Scientist: The target is the MCM domain of human minichromosome maintenance domain-containing protein 2: RQFTTEDFEKLLAFAKNLNVEFSLEAERMTHGYYLASRRIRTGSVCGSKLSASALKYLVFLSEAHARLNLRNKVLKEDVLIAALLFETS

The starting antibody Fv is: VH: QVQLQESGPGLVKPSQTLSLTCSFSGFSLSASYVGVGWIRQPSGKGLEWLAHIYGFGENLYNPSLKSRLTISKDTSKNQVSLKITSVTAADTAVYFCAHIDMFPLENTYWGQGTLVTVSS VL: DIQMTQSTSSLSASVGDRVTITCRASQSVDIFLNWYQQKPGKAVKLLIYYADDLASGVPSRFSGSGSGTDYTLTISSLQQEDFATYFCQQLWIRARTFGQGTKLEIK

Folding the sequences together gives this model.
Amino acid sequence: RQFTTEDFEKLLAFAKNLNVEFSLEAERMTHGYYLASRRIRTGSVCGSKLSASALKYLVFLSEAHARLNLRNKVLKEDVLIAALLFETS
Amino acid sequence: QVQLQESGPGLVKPSQTLSLTCSFSGFSLSASYVGVGWIRQPSGKGLEWLAHIYGFGENLYNPSLKSRLTISKDTSKNQVSLKITSVTAADTAVYFCAHIDMFPLENTYWGQGTLVTVSS
Amino acid sequence: DIQMTQSTSSLSASVGDRVTITCRASQSVDIFLNWYQQKPGKAVKLLIYYADDLASGVPSRFSGSGSGTDYTLTISSLQQEDFATYFCQQLWIRARTFGQGTKLEIK
């Protein structure tokens, strides 16, 4: 059976209504990313520390990536992908 | 502009249930990383973390008190509530609610606290 | 659970002094540690997050350091308004436990 417009709209509604929570591993990965950015800045490598707003945006992207994969949980892989998107922008 | 205000009964008798409400403004519990916690402080003593609630996910409780605690939210009213069952004199304290996110960068925001006395 | 120990419950000092307050965790918290200031009649105020980053509006005389299990809060030149109680809090596990506090008193 072909995937209809109605089927797609149901899928989007389902994704939008997912209650997405952070896994402990994703939480730790996010903390680790922040700490790494701070240590690079202070350790002798030229770079910039993440701002608070940039980190919040990274967290938002991680949640969005989990939601687009129809999951109700942010995994550490979602954080890694969000970080890659942030670094390449 | 983030503000939190605790409200509670002031005086509670032993063995009863203590109910507290935190009303807040300047943010909403709309995401899994946005959080509100309850902390208490007996007179002349340190801070004791009680429970934490996020926009989504499991509620967190102090393990030593978990059997007596229930945290809940009403996101449409921007309120978080805490219930403590079977109170004793040891539960006499100032109770604070605080906006402490999963990633508390740059700032956290605390209410002024409300005193609850457990006395017969 | 992780216990946070502030071995000094009270410390006396004078305006202009350099003051150091310590906090020890029962296991490594890998710089996931905040410092708070509490004054009577005032809301609790965040001073330092993640061991050494200053919170918004905190004067530069405050600094944090440490790693693993041992952390310090330093006030480089004590001011009259700095007499308060200081708490550490671990963020490593979701239990969010606090130290017992160190009261900084005027000498």

Where do they meet?

Colleague: Mostly along target helices bearing Glu27, His31, Tyr34, Arg38 and Val59, and a loop from Asn19 to Ser23. The third heavy-chain binding loop lies against the helices, while light-chain charges pair with Glu27, Arg38 and Lys49. All structures and binding effects here are computed, not measured. H: and L: mark the antibody's heavy and light chains, target residues have no prefix, and numbering is sequential along each chain.

Scientist: What does H:Phe56Gln do? The original ring rests against Asn19.

Colleague: Predicted affinity is essentially unchanged, so the start remains the parent, the best design so far. Glutamine only grazes Asn19 and Val20, suggesting that the ring contributes little.

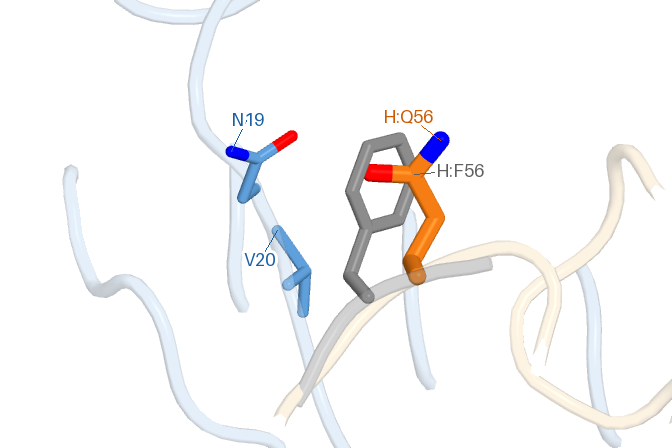
H:Phe56Gln beside Asn19 and Val20, with the old side chain gray, the new one orange and target residues blue. In every panel, a dashed line is a polar contact in that particular model; the description keeps to bonds found in a majority of the models.

Scientist: And H:Phe56Asn + H:Met102Ile + L:Phe32Leu? H:Phe56 touches Asn19, H:Met102 meets Phe22 and Glu27, and L:Phe32 covers His31 and Leu35.

Colleague: This design scores level with the parent and is set aside. Asparagine hydrogen-bonds to Glu21, while isoleucine keeps only Glu27 and leucine only His31. Gains and losses may cancel.

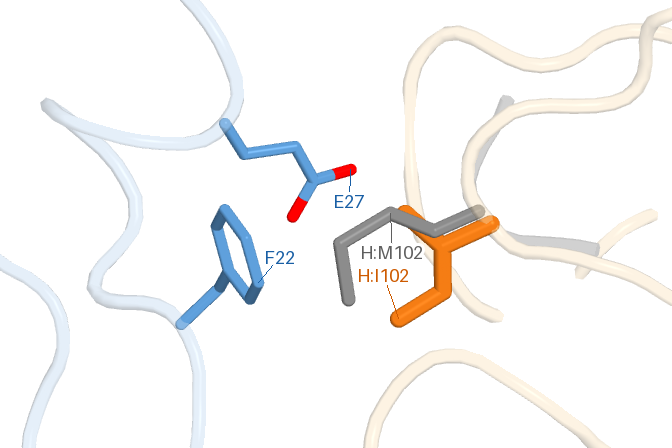
H:Met102Ile with Phe22 and Glu27.

Scientist: What about L:Phe32Val alone, replacing that ring on His31 and Leu35?

Colleague: Predicted affinity increases, and this becomes the parent. Valine keeps His31 and gives up Leu35, while L:Trp92 now reaches His31 too. A compact side chain may let its neighbours settle around the histidine.

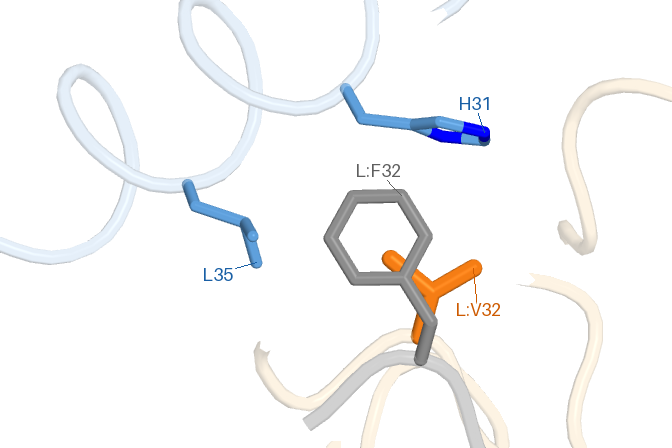
L:Phe32Val with His31 and Leu35.

Scientist: Consider H:Glu58Asn + H:Pro104Tyr + L:Trp92Asp. The glutamate skims Glu21, the proline skims His31, and the tryptophan lies against Arg28 and His31.

Colleague: It probably scores below the parent, which stays. Asparagine makes a backbone hydrogen bond with Glu21, and aspartate forms a salt bridge with Arg28. Tyrosine meets Leu55 and Lys56, but H:Leu105 loses Ala52 and Leu55. The new polar contacts may not repay the lost packing.

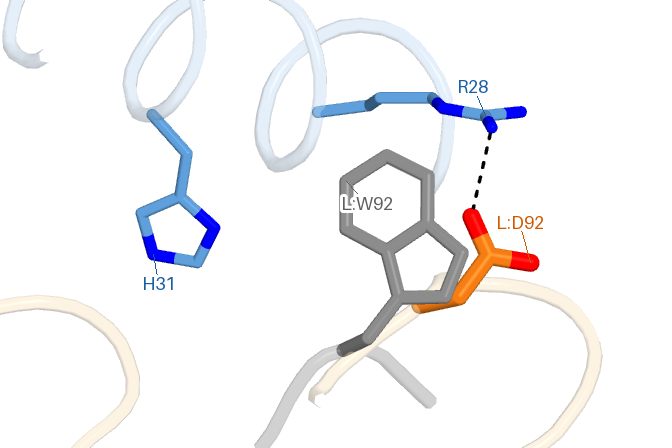
L:Trp92Asp with Arg28 and His31.

Scientist: How about H:Ser32Ile + H:Phe103Leu + H:Pro104His? The serine hydrogen-bonds to the Val20 and Phe22 backbone, and the proline is near His31. The phenylalanine sits among Phe22, Glu27, Thr30, His31 and Val59.

Colleague: Predicted affinity decreases sharply, and the parent stands. The antibody cannot be placed reliably, so its new contacts are unknown. Leucine may underfill the ring's space, though either other edit could be responsible.

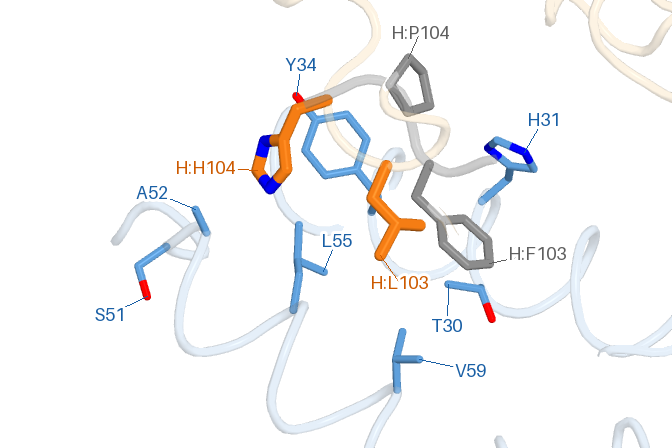
H:Phe103Leu + H:Pro104His amid Thr30, His31, Tyr34, Leu55 and Val59.

Scientist: Take H:Met102Lys + L:Ile31Leu + L:Asp53Glu. The methionine touches Phe22 and Glu27, and the isoleucine Leu35. The aspartate hydrogen-bonds to Tyr34 and pairs with Arg38 and Lys49.

Colleague: That scores above the parent, and all three edits carry forward. Lysine lies along Glu27, leucine retains Leu35, and glutamate preserves the polar links while also leaning on Tyr34. A positive charge near Glu27 and a longer-reaching acid could both help, but their effects are not separated.

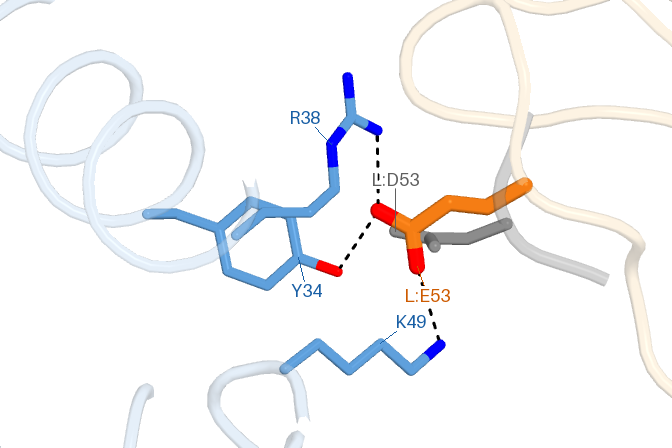
L:Asp53Glu with Tyr34, Arg38 and Lys49.

Scientist: In this parent, H:Pro104 contacts Ala52 and Lys56. What happens with H:Pro104Ser?

Colleague: Predicted affinity holds steady, so the parent is retained. Serine only brushes Ala52, Leu55 and Lys56. Neither proline's rigidity nor its packing seems essential.

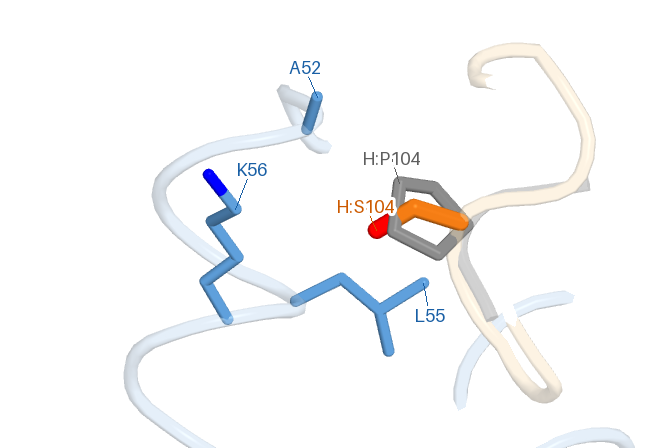
H:Pro104Ser with Ala52, Leu55 and Lys56.

Scientist: And H:Phe56Asn + H:Glu58Gln + H:Pro104Ser? Besides that proline, this replaces the ring on Asn19 and a glutamate whose backbone hydrogen-bonds to Glu21.

Colleague: Predicted affinity increases, making this the new parent. Asparagine hydrogen-bonds with Asn19 and the Val20 backbone, while glutamine rests on Glu21 and bonds to the Phe22 backbone. H:Lys102 gains a salt bridge to Glu27 as L:Arg96 loses its own. Since the serine edit alone is neutral, the amides plausibly help by pairing with the loop's backbone.

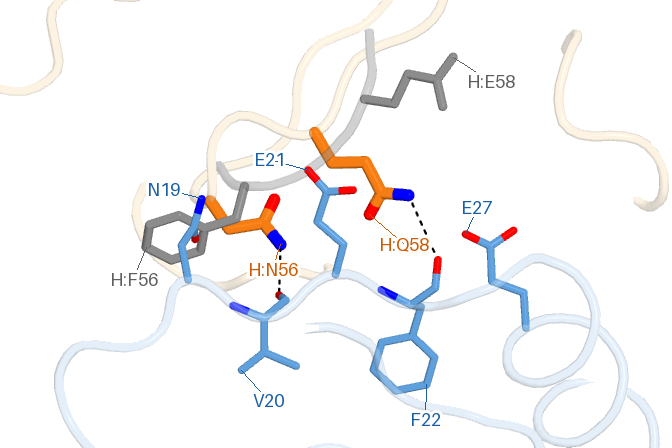
H:Phe56Asn + H:Glu58Gln with Asn19, Val20, Glu21 and Phe22.

Scientist: What of H:Gln58Arg + L:Val32Leu + L:Glu53Asp? The glutamine holds Glu21 and Phe22, the valine touches His31, and the glutamate spans Tyr34, Arg38 and Lys49.

Colleague: The design scores below the parent and is dropped. Arginine forms a salt bridge with Glu21, leucine still touches His31, and aspartate keeps the charge pairs. However, H:Asn56 loses its hydrogen bonds, and glutamine's bond to Phe22 is gone. The added charge pair may be a poor trade for that network, although the light-chain edits could also cost something.

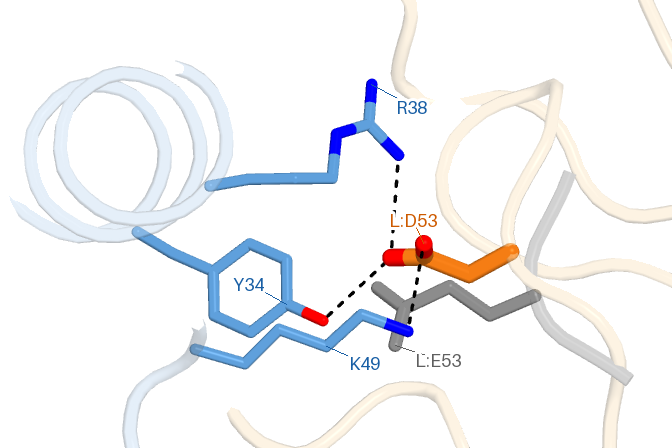
L:Glu53Asp with Tyr34, Arg38 and Lys49.

Scientist: L:Val29 has no consistent contact with the target. What does L:Val29Ile do?

Colleague: Predicted affinity stays about the same, and so the parent remains. Isoleucine does not engage the target either, which probably explains the indifference.

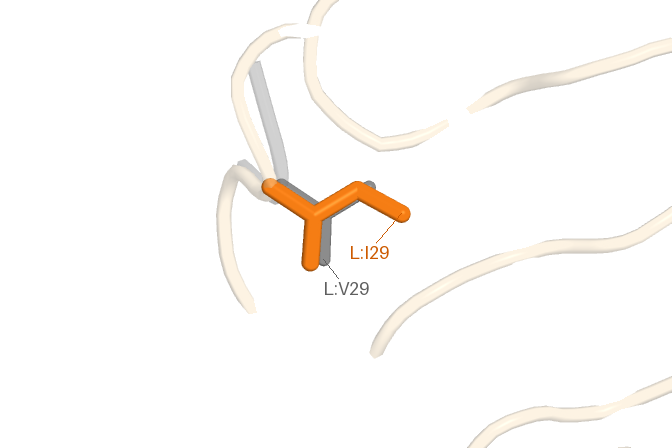
L:Val29Ile, with no target residue near enough to draw.

Scientist: How does L:Tyr49Trp + L:Tyr50Ile + L:Ile93Trp fare? Framework residue L:Tyr49 hydrogen-bonds to Lys49. L:Tyr50 bonds with His31 and Arg38 and lies against Tyr34 and Leu35, while L:Ile93 just reaches Arg28.

Colleague: It scores far below the parent and is discarded. L:Trp49 meets Tyr34, L:Ile50 meets Tyr34 and Arg38, and L:Trp93 covers Leu24 and Arg28. But the tyrosines' hydrogen bonds vanish, and L:Leu31 and L:Val32 lose their contacts. Hydrophobic bulk seems unable to replace that precise polar fit.

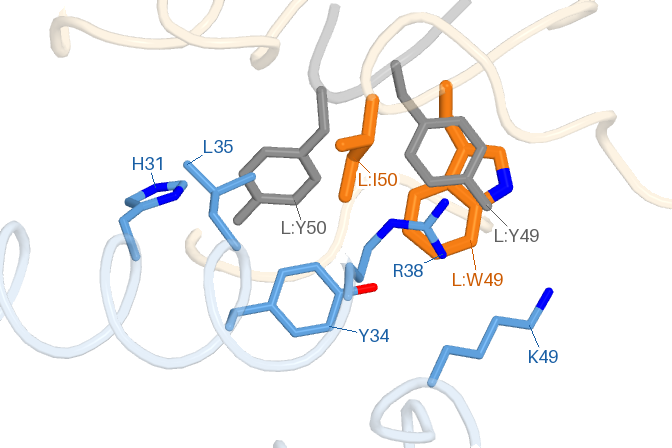
L:Tyr49Trp + L:Tyr50Ile with His31, Tyr34, Leu35, Arg38 and Lys49.

Scientist: Consider H:Lys102Gln + H:Leu105Tyr + L:Arg94Met. Both basic residues pair with Glu27, and the arginine also touches Leu24 and bonds to the Phe22 backbone. The leucine grazes His31.

Colleague: There is a large decrease in predicted affinity, so the parent stays. Glutamine touches Phe22, tyrosine hydrogen-bonds to His31, and methionine finds no lasting partner. Stripping Glu27 of its positive partners is a likely cause, though no edit is isolated.

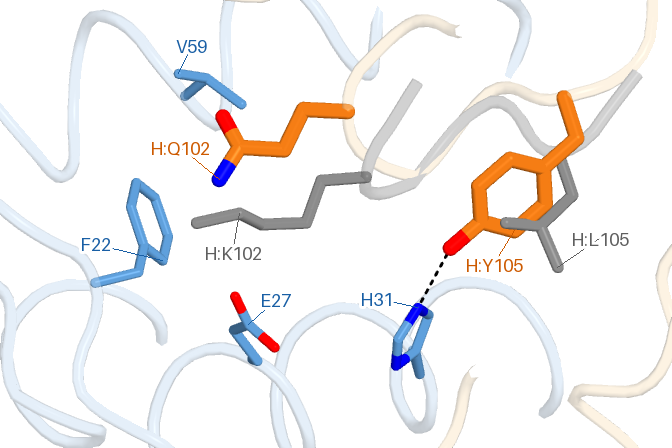
H:Lys102Gln + H:Leu105Tyr with Phe22, Glu27, His31 and Val59.

Scientist: And H:Gln58Val + H:Phe103His + L:Asp30Val? The glutamine engages Glu21 and Phe22, the phenylalanine nestles between Phe22, the Glu27 helix and Val59, and the aspartate skims Leu35.

Colleague: This scores far below the parent and is not kept. No trustworthy binding arrangement emerges, so contacts cannot explain it. Histidine is smaller and more polar than phenylalanine and may suit that hollow poorly, but the valines could matter too.

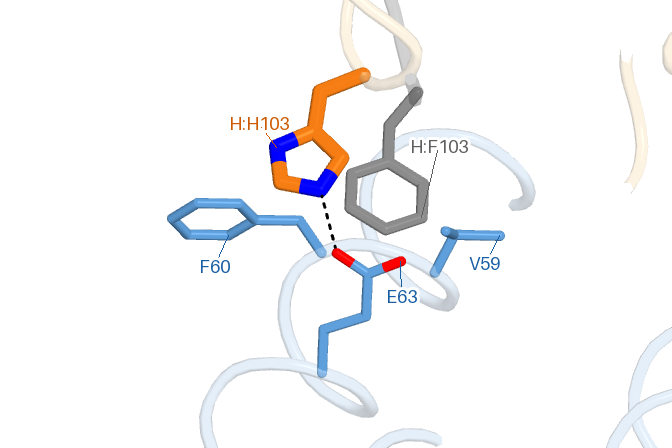
H:Phe103His near Val59, Phe60 and Glu63, with the old binder overlaid on the new pose.

Scientist: What about H:Gln58Asp alone, at that same contact with Glu21 and Phe22?

Colleague: Predicted affinity hardly moves, and the parent is unchanged. Aspartate loses the backbone bond and puts a negative charge beside Glu21, so the contacts do not explain this tolerance. It cautions against crediting the earlier gain to glutamine alone, or to removing a charge.

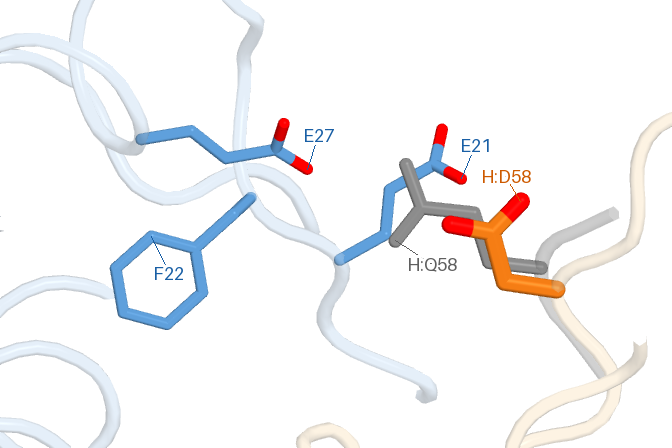
H:Gln58Asp with Glu21, Phe22 and Glu27.

Scientist: Take H:Glu106Met + L:Asp30Met + L:Asp52Tyr. H:Glu106 lightly touches Ala52, L:Asp30 skims Leu35, and L:Asp52 forms a salt bridge with Arg38.

Colleague: Predicted affinity decreases, leaving the parent in place. The methionines make little or no contact. Tyrosine hydrogen-bonds to Arg38 and reaches Val45 and Cys46, but the aspartate's salt bridge is lost, as is that between L:Glu53 and Lys49. This basic patch seems to value opposite charge over extra contact.

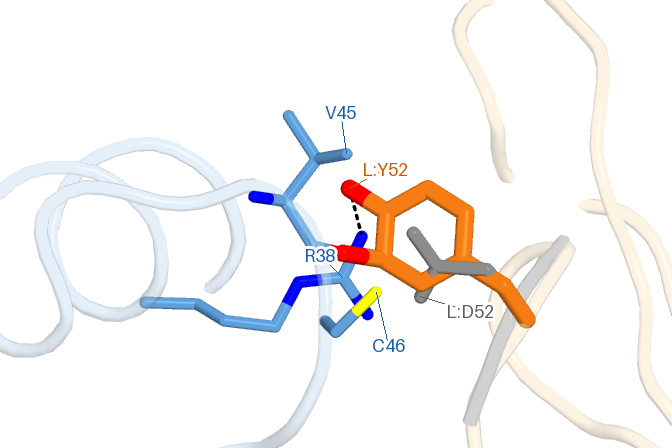
L:Asp52Tyr with Arg38, Val45 and Cys46.

Scientist: Which design is best overall?

Colleague: The one carrying H:Phe56Asn + H:Glu58Gln + H:Met102Lys + H:Pro104Ser + L:Ile31Leu + L:Phe32Val + L:Asp53Glu. It scores far above the start, and its interface is predicted with confidence. Its sequence is: VH: QVQLQESGPGLVKPSQTLSLTCSFSGFSLSASYVGVGWIRQPSGKGLEWLAHIYGNGQNLYNPSLKSRLTISKDTSKNQVSLKITSVTAADTAVYFCAHIDKFSLENTYWGQGTLVTVSS VL: DIQMTQSTSSLSASVGDRVTITCRASQSVDLVLNWYQQKPGKAVKLLIYYADELASGVPSRFSGSGSGTDYTLTISSLQQEDFATYFCQQLWIRARTFGQGTKLEIK

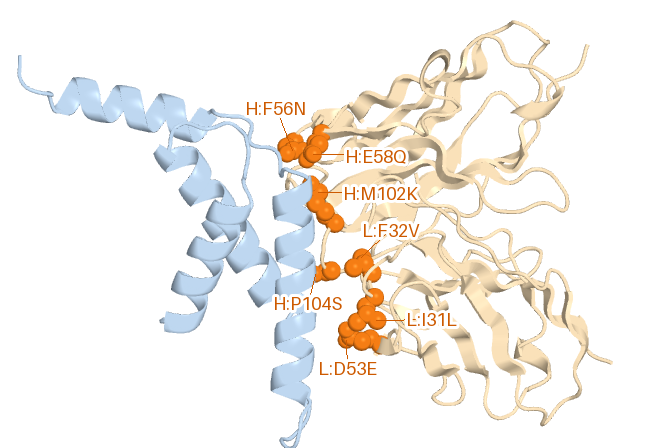
The whole final complex, with the target pale blue, the binder pale orange and side chains that differ from the start as orange spheres.

Scientist: So what does this target want from a binder?

Colleague: The predictions favor an aromatic centre flanked by matching charges. H:Phe103 fills the space between Phe22, His31 and Val59, while L:Tyr49 and L:Tyr50 supply hydrogen bonds. Glu27 suits positive partners at H:Lys102 and L:Arg94, and the patch of Arg38 and Lys49 suits acids at L:Asp52 and L:Glu53. These preferences are inferred from grouped edits. The clearest single preference is for compact L:Val32 over phenylalanine beside His31.

Along the target loop, the predictions lean toward hydrogen-bonding side chains such as H:Asn56 and H:Gln58, though aspartate serves about as well at the latter. They argue against replacing the central aromatics, removing the charges facing Glu27 or Arg38, and trading well-placed polar contacts for bulk.